Reading an antibody interface with a Bacillus acyl carrier protein

A tyrosine on a helix of a Bacillus acyl carrier protein is the landmark of this site, offering a ring to lean on and a hydroxyl to hydrogen-bond. Near it lie helical glutamates and a loop from the start of the chain. The binder is an antibody Fv. All structures and binding effects described here come from computer prediction, and none from laboratory measurement.

The target sequence is: MQKGPMLMENNIEESLRNILSEISDNQNTFSIDDNEEINLNSIEFIKLIVELENYFGIEFDAEQLIDSNYNTIRKLVTFIKEKL

The starting Fv is: VH: QVQLQQSGAELARPGASVKLSCKATGYDFKYYYIQWVKQRPGQGMEWIGAIDPYFGTTRYTQKFKGKATLTADKSSSTAFMQLRSLASEDSAVYYCARQKHPNGLVDFAYWGQGTTLTVSS VL: QAVVTQESALTTSPGETVTLTCRSSTGAVTTSNYANWVQEKPDHLFTGLIGGTSNRLPGVPARFSGSLIGDKAALTITGAQTEDEAIYFCALAYDDIWVFGGGTKLTVL

Computed backbone of the complex, before any changes:
């Protein structure tokens, strides 16, 4: 399947950070280091996963949908890139 | 059913501005880009630009920077294109088309029916 | 800006296989150009056929396929039908903008 980069100014990391900041009303989440742990409660985590799936058109692995697998910007960007 | 319903034909004078609309139904509007294409008889099709309704960000072909302004209203699921400083070369049929966004499968699967703009003195 | 070139017209017959091509002025077409094929039927009825070089879009008949052939993107119609008479546009991405070809008028006699 060919993936297209019909890209706006945003890249994957920037889009992810913007979505995260909308979900977590915490202004620090936009500037968090990409290896630093993102502290989300269970509801916020599920909202994030659903929104990322919809925005990027991807599916996360349900059986591995554990917060620690996706708890940094770097892990999320890596996973999104692999699925695109 | 994915549908893009464009606004009706426009007649304008040189120097005026016009705002064309593209109403989306049948899908979640904010998750797909809306692209705009110009078609003049005998001159083929020109890609104008695109808008990401989720963030409101835009991209334009250089020729249309300053000529076209793309906006989107998530609450009405409607994309808009404003064309300013109209001239005879702006007379054309304008299409909106949906693209899965971002970095997803790039396609022009779904198109609006087109809006005819005639600029005459 | 890049120029995208297509055959101006092609004629085929029902049941025949026909291939339309799409050439870039900047060099060989690659998967990074994300070639798209769009069909225009009378009264400005546009429908996408192929995206990302070879991905058939939803609802598109299996007789339509996309590929790279040599330095060009190609749309192949295997077993053309009379309803396939239309104008076919290709579009190539250059970075994050698109350039359309001039379109190929396909006649099915």
């Amino acid at each position: 399947m060919q993936k297209g980069p019909m890209l706006m100014e945003n890249n994957i990391e920037e889009s992810l950070r913007n979505i995260l900041s909308e979900i977590s009303d915490n202004q620090n989440t936009f500037s968090i280091d990409d290896n630093e742990e993102i502290n989300l409660n269970s509801i916020e985590f599920i909202k994030l996963i659903v929104e990322l799936e919809n925005y990027f058109g991807i599916e996360f692995d349900a059986e591995q949908l554990i917060d620690s697998n996706y708890n940094t910007i770097r892990k999320l960007v890596t996973f999104i890139k692999e699925k695109l | 059913q994915v549908q893009l319903q464009q606004s009706g034909a426009e007649l304008a004078r040189p120097g005026a501005s016009v705002k064309l609309s593209c109403k989306a139904t049948g899908y979640d509007f904010k998750y797909y880009y809306i692209q705009w294409v110009k078609q003049r008889p005998g001159q083929g099709m020109e890609w104008i630009g695109a808008i990401d309704p989720y963030f409101g960000t835009t991209r334009y072909t250089q020729k249309f920077k300053g000529k076209a302004t793309l906006t989107a209203d998530k609450s009405s699921s409607t994309a808009f294109m404003q064309l300013r400083s109209l001239a005879s070369e702006d007379s054309a049929v304008y299409y909106c088309a949906r693209q899965k966004h971002p970095n997803g499968l790039v396609d022009f699967a779904y198109w609006g029916q087109g809006t005819t703009l005639t600029v005459s003195s | 800006q890049a120029v995208v070139t297509q055959e101006s017209a092609l004629t085929t017959s029902p049941g025949e296989t026909v291939t339309l091509t799409c050439r870039s002025s900047t060099g060989a077409v690659t998967t990074s150009n994300y070639a798209n094929w769009v069909q225009e039927k009378p009264d400005h009825l546009f429908t996408g056929l192929i995206g990302g070089t070879s991905n058939r879009l939803p609802g598109v008949p299996a007789r339509f396929s996309g590929s790279l052939i040599g330095d060009k993107a190609a749309l192949t119609i295997t077993g053309a039908q009379t309803e396939d008479e239309a104008i076919y546009f290709c579009a190539l991405a250059y970075d994050d903008i698109w350039v359309f070809g001039g379109g190929t008028k396909l006649t099915v006699l």

HC and LC mark the binder's heavy and light chains, each numbered sequentially rather than by an antibody scheme. Each candidate is made from the template, the best design so far, and compared with it.

For binding to the target, is HC Y33P an upgrade or a downgrade? A predicted upgrade. The tyrosine, in CDR-H1, only grazes target L7, and the proline has no lasting contact. The pose shifts, however: HC Y31 gains a hydrogen bond to target N54, HC P102 meets target G57, and HC N103 bonds backbone to backbone with target Y55, while HC H101 leaves that tyrosine. The benefit seems indirect, perhaps because a compact, rigid residue lets the loops settle differently. This candidate becomes the template.

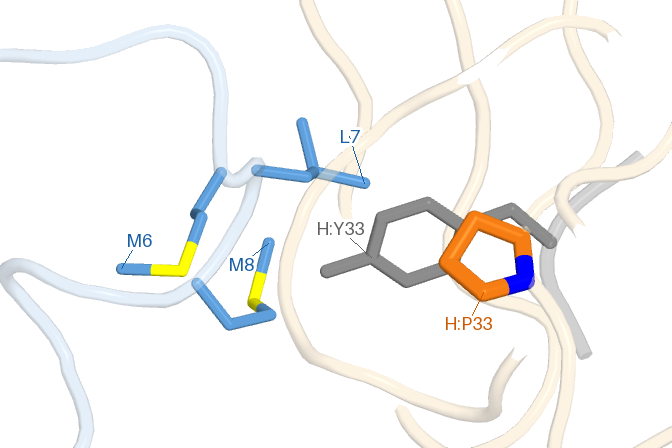
HC Y33P is shown near target M6, L7 and M8, with the old side chain gray, the new one orange and target residues blue. Dashes in these pictures mark polar contacts in a single prediction; some don't hold up in repeat predictions, and the text doesn't count them.

Do HC Y54S and HC V106T leave affinity intact? No, predicted affinity drops, and the template stays. HC Y54, in CDR-H2, lies against target I19, E51 and Y55 and hydrogen-bonds to E22 and E51, whereas the short serine reaches only Y55. In CDR-H3, threonine largely gives up the valine's hold on target P5 and M6. A new salt bridge from HC K30 to target E51 does not make up the difference. The missing ring is a likely cause, though the replacements are not separated.

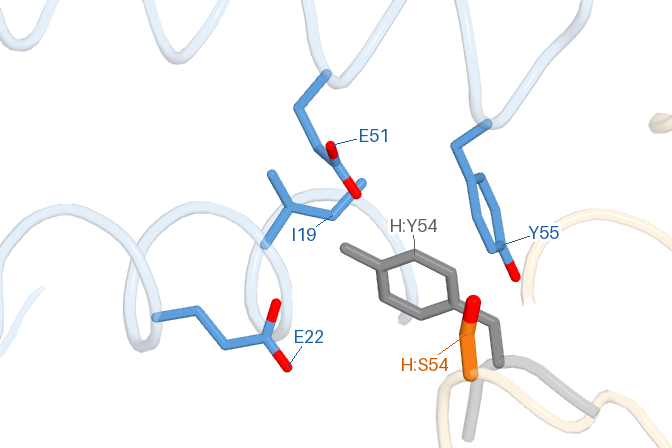
HC Y54S is shown with target I19, E22, E51 and Y55.

Do HC V106G and LC Y34I hold the target more firmly than the template does? No, about as firmly, by the prediction. Glycine loses the valine's contact with target P5 and M6, and the isoleucine in CDR-L1 merely brushes target K3 and G4, where tyrosine rested on P5. These contacts with the target's loop appear dispensable in this template. Neither replacement is kept.

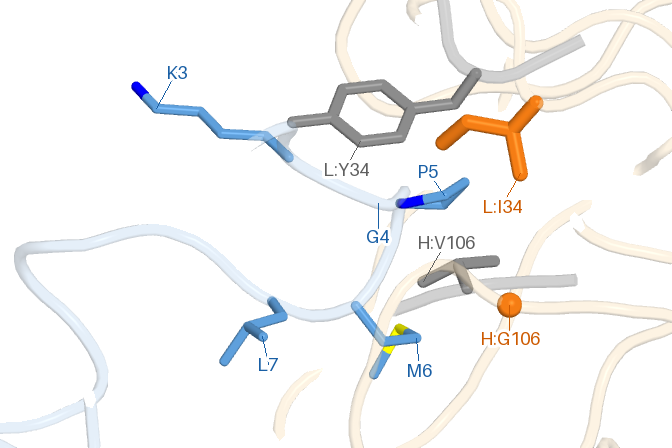
LC Y34I and HC V106G appear beside target K3 through L7.

Does pairing HC F55H with LC Y34V improve binding, or is it a liability? It is predicted to be a severe liability, and is dropped. In the template, HC F55 of CDR-H2 sits against target S15, N18 and Y55, and LC Y34 against target P5. The candidate cannot be placed reliably, so there are no new contacts to read. Since the previous candidate tolerates losing LC Y34, suspicion falls on the smaller, more polar histidine, although the valine is not cleared.

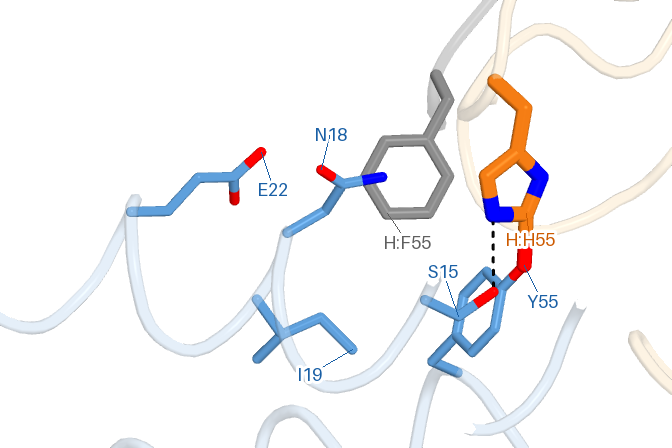
HC F55H is drawn with target S15, N18, I19, E22 and Y55.

Should HC Y31K and HC R59L go into an affinity-maturation round? No; together they badly undermine predicted binding. HC Y31, in CDR-H1, spreads over target E51, N54 and Y55 and hydrogen-bonds to E51 and N54, while HC R59 in CDR-H2 has no stable partner. Lysine might look a good match for a glutamate, but it cannot supply a ring's flat surface. That explanation remains an inference, as no dependable bound structure emerges.

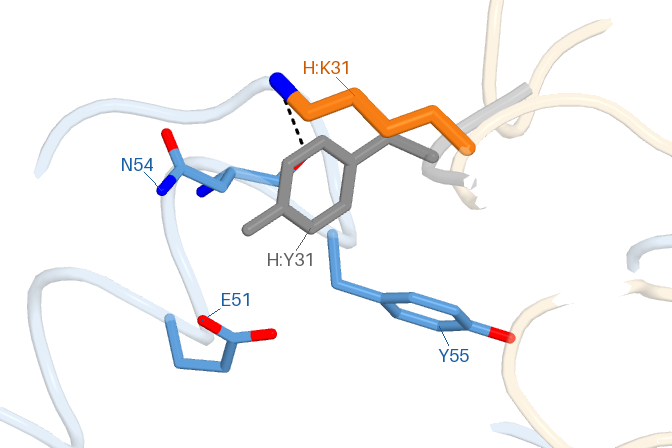
HC Y31K is shown with target E51, N54 and Y55.

With HC D52R and LC Y34D, is binding tightened or loosened? Greatly loosened, by the look of the prediction, so the template stands. HC D52, in CDR-H2, touches and hydrogen-bonds to target Y55. Arginine reverses the charge and may be too long for that space, while the light-chain aspartate puts a charge where a ring met target P5. The resulting pose is too uncertain to show which matters more.

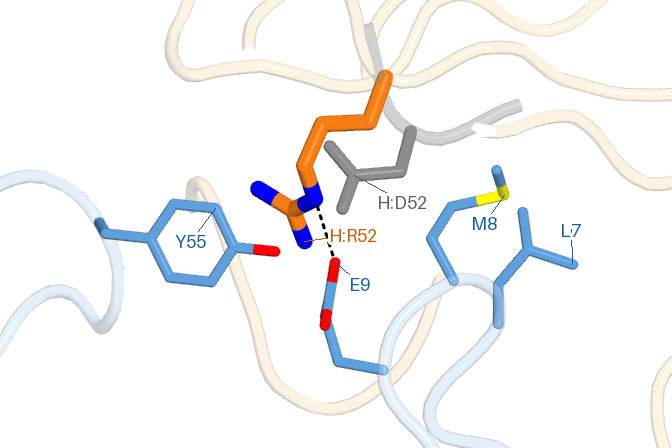
HC D52R appears with target L7, M8, E9 and Y55.

Is the candidate with HC K30R and HC P33T an upgrade or a downgrade? A computed downgrade, and it is set aside. In CDR-H1, arginine forms a salt bridge with target E51, which lysine hardly reached, and threonine, like proline, makes no settled contact. Yet the hydrogen bonds that arrived with proline, HC Y31 to target N54 and HC N103 to the backbone of target Y55, disappear, and HC V106 leaves target M6. Losing proline's influence on the loop plausibly outweighs the new charge pair.

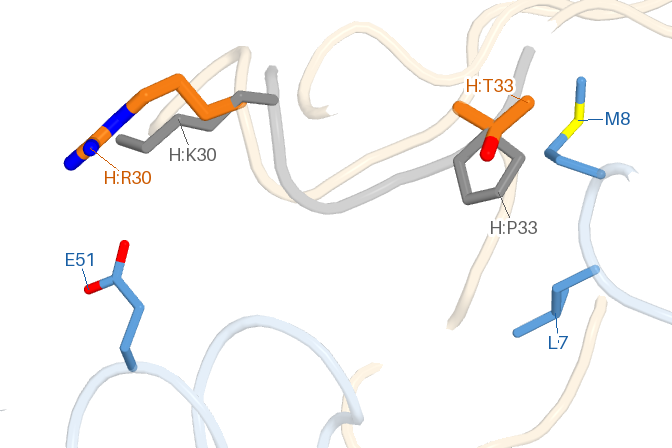
HC P33T and HC K30R are drawn with target L7, M8 and E51.

Does affinity survive HC L105V and HC V106M? Yes, modelled affinity is intact. In CDR-H3, the new valine skims target P5 and M6, where leucine had no regular contact, and methionine covers those same residues just as HC V106 did. HC D52 also picks up target L7. There seems to be room for a longer nonpolar side chain but no reward for it, and the template is unchanged.

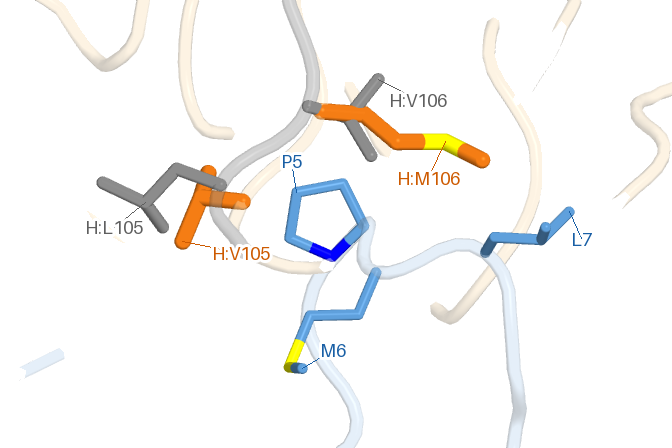
HC V106M and HC L105V are shown beside target P5, M6 and L7.

Is the target bound more firmly with HC Y54W and LC D95N? No, far less firmly in the prediction, and both are discarded. LC D95, in CDR-L3, lies at the fringe of target K3, G4 and P5, whereas HC Y54 is closely engaged with the helices. Tryptophan is bulkier and lacks the hydroxyl suited to target E22 and E51. No trustworthy pose confirms this reading, but alongside the serine candidate it suggests that both the size and the hydroxyl of tyrosine matter.

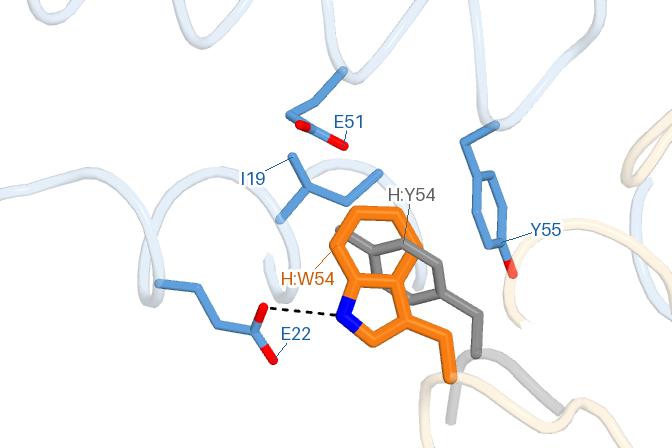
HC Y54W appears with target I19, E22, E51 and Y55.

Do HC D52N and HC N103Q improve binding, or are they a liability? They improve predicted binding. The asparagine keeps the hydrogen bond to target Y55, adds one to E9 and rests against M8. A neutral amide probably suits that glutamate better than a negative aspartate does. In CDR-H3, glutamine gives up the old hydrogen bonds to target Y55 but spans L7, Y55 and F56. HC P33 and HC A50 also close on target M8, though HC Y31 loses its bond to target N54. The credit belongs to the pair, and both enter the template.

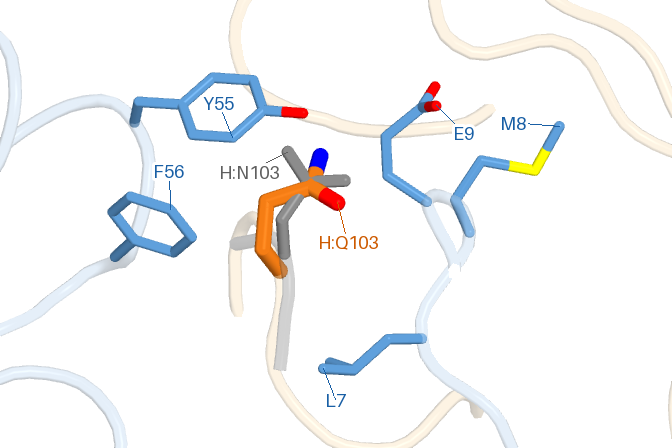
HC N103Q is drawn with target L7, M8, E9, Y55 and F56.

Do HC G104R and LC W98L belong in an affinity-maturation round? Yes; they boost predicted binding greatly. The CDR-H3 glycine scarcely met target M6 and L7, while arginine lies against P5, with no salt bridge in evidence. In CDR-L3, leucine reaches target M6, a natural nonpolar partner that tryptophan did not steadily engage. HC Q103 and HC L105 now form backbone-to-backbone hydrogen bonds with target M8 and M6, respectively, and HC Q103 also bonds to target Y55. Some contacts with target N10 and F56 go, but securing the loop's backbone may count for more. Both replacements join the template, their separate shares unknown.

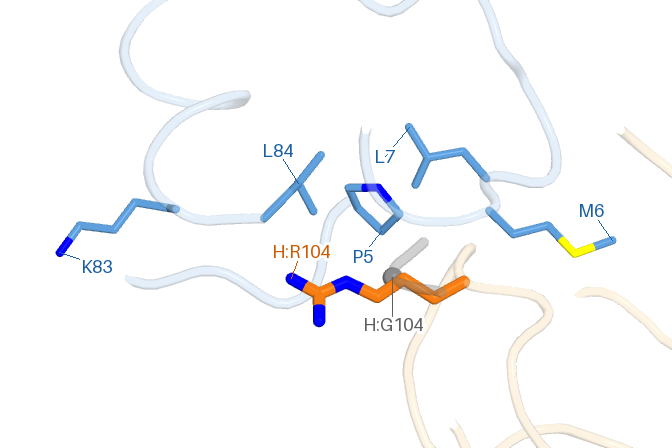
HC G104R is shown with target P5, M6, L7, K83 and L84.

With HC Y31R alone, is binding tightened or loosened? Sharply loosened, as modelled, so tyrosine stays. Arginine makes a salt bridge with target E51 and still touches N54, but the ring's packing against E51 and Y55 is gone, and fresh CDR-H3 contacts do not compensate. In keeping with the lysine candidate, this patch of helix seems to value the tyrosine's fit above an opposite charge.

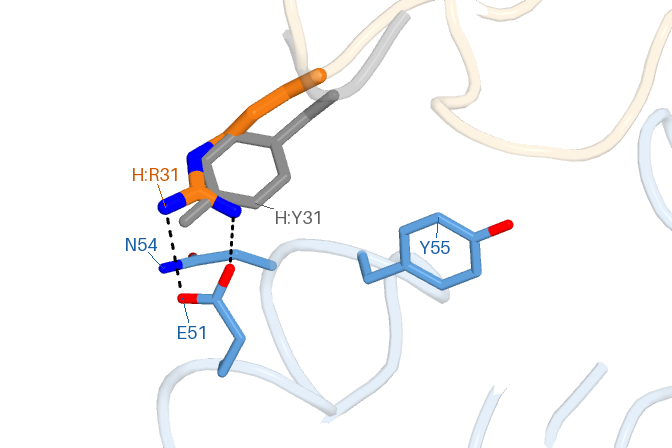
HC Y31R appears beside target E51, N54 and Y55.

Is HC R59L by itself an upgrade or a downgrade? Neither; it is a predicted sideways move, and is not carried forward. Leucine keeps the contact with target M8 but cannot make arginine's hydrogen bonds to the backbone of L7 and M8. New bonds from HC R104 to the backbone of target F56 and G57 may offset the loss. This points to HC Y31K as the trouble in the earlier pairing, although the template has changed since.

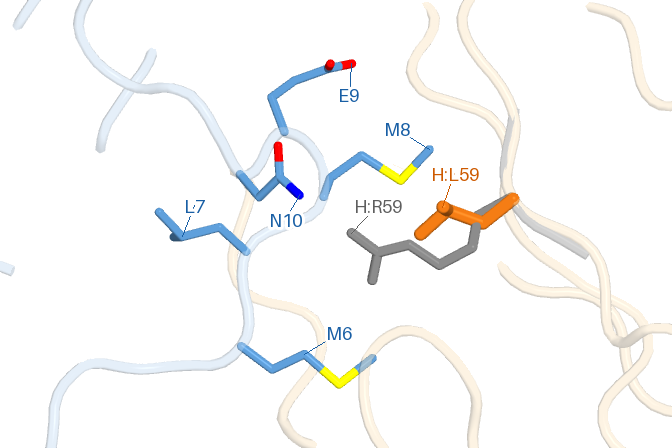
HC R59L is drawn with target M6 through N10.

Does HC P33I leave affinity intact? No, computed affinity falls, and proline is retained. Both side chains touch target M8, but with isoleucine that methionine loses its contact with HC A50 and its backbone bond to HC Q103. LC Y34 gains a bond to the backbone of target K3 without rescuing the result. As with tyrosine and threonine here, the difference seems to lie in how the surrounding residues are positioned.

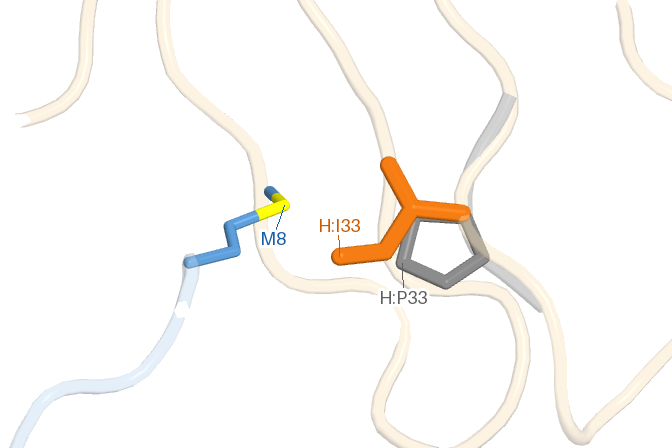
HC P33I is shown next to target M8.

Do HC Y31W and HC R104G leave the target more firmly bound than the template does? No, much less firmly, according to the prediction, and neither is adopted. Tryptophan replaces the tyrosine fitted against target E51, N54 and Y55, while glycine removes the side chain lying on target P5 and undoes part of an earlier favorable pair. Either could hurt, and without a credible pose the contacts cannot decide between them.

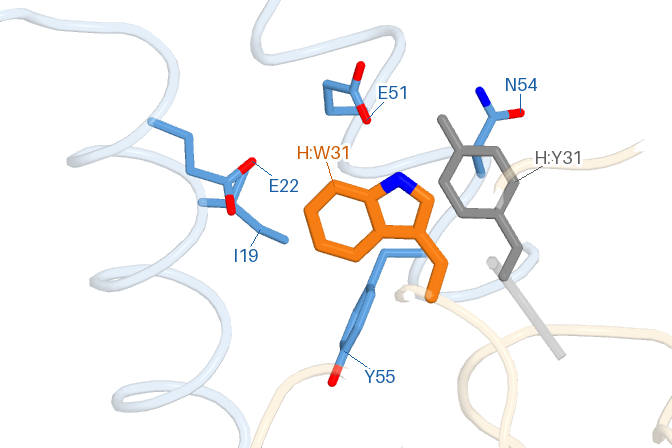
HC Y31W appears with target I19, E22, E51, N54 and Y55.

The best design overall carries HC Y33P, D52N, N103Q and G104R together with LC W98L. It is predicted to bind far better than the starting Fv, and its interface is modelled with confidence.

Its sequence is: VH: QVQLQQSGAELARPGASVKLSCKATGYDFKYYPIQWVKQRPGQGMEWIGAINPYFGTTRYTQKFKGKATLTADKSSSTAFMQLRSLASEDSAVYYCARQKHPQRLVDFAYWGQGTTLTVSS VL: QAVVTQESALTTSPGETVTLTCRSSTGAVTTSNYANWVQEKPDHLFTGLIGGTSNRLPGVPARFSGSLIGDKAALTITGAQTEDEAIYFCALAYDDILVFGGGTKLTVL

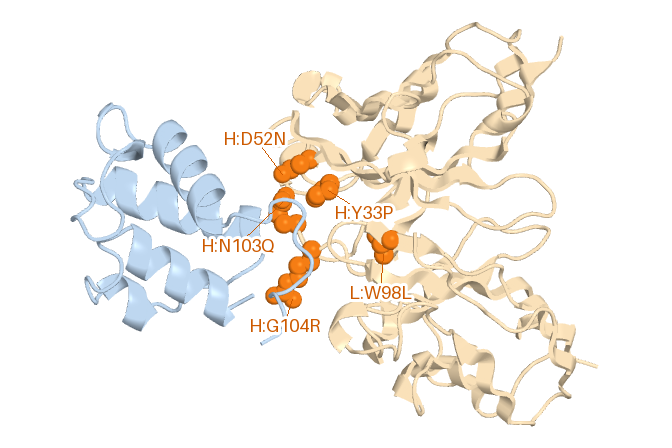
The whole final complex is shown with the target pale blue, the binder pale orange and the side chains that differ from the start as orange spheres.

What, then, does this target want from a binder? On its helices, the predictions favor aromatic rings gathered around target Y55: tyrosines at HC 31 and HC 54, which also hydrogen-bond to the target's glutamates, and phenylalanine at HC 55. They favor proline at HC 33 and, as a pair, the neutral amides HC N52 and HC Q103, which link target Y55 to the loop around M8 and E9. Along that loop, they favor backbone hydrogen bonds from CDR-H3, with HC R104 against target P5 and the nonpolar LC L98 against target M6.

The predictions argue against trading HC Y31 for a positive charge, even one that makes a salt bridge, and against giving up HC P33. Paired replacements also caution against tryptophan at HC 31 or HC 54, serine at HC 54, histidine at HC 55 and arginine at HC 52. HC 59, HC 105 and HC 106 look more forgiving, though no candidate that changes them improves predicted binding.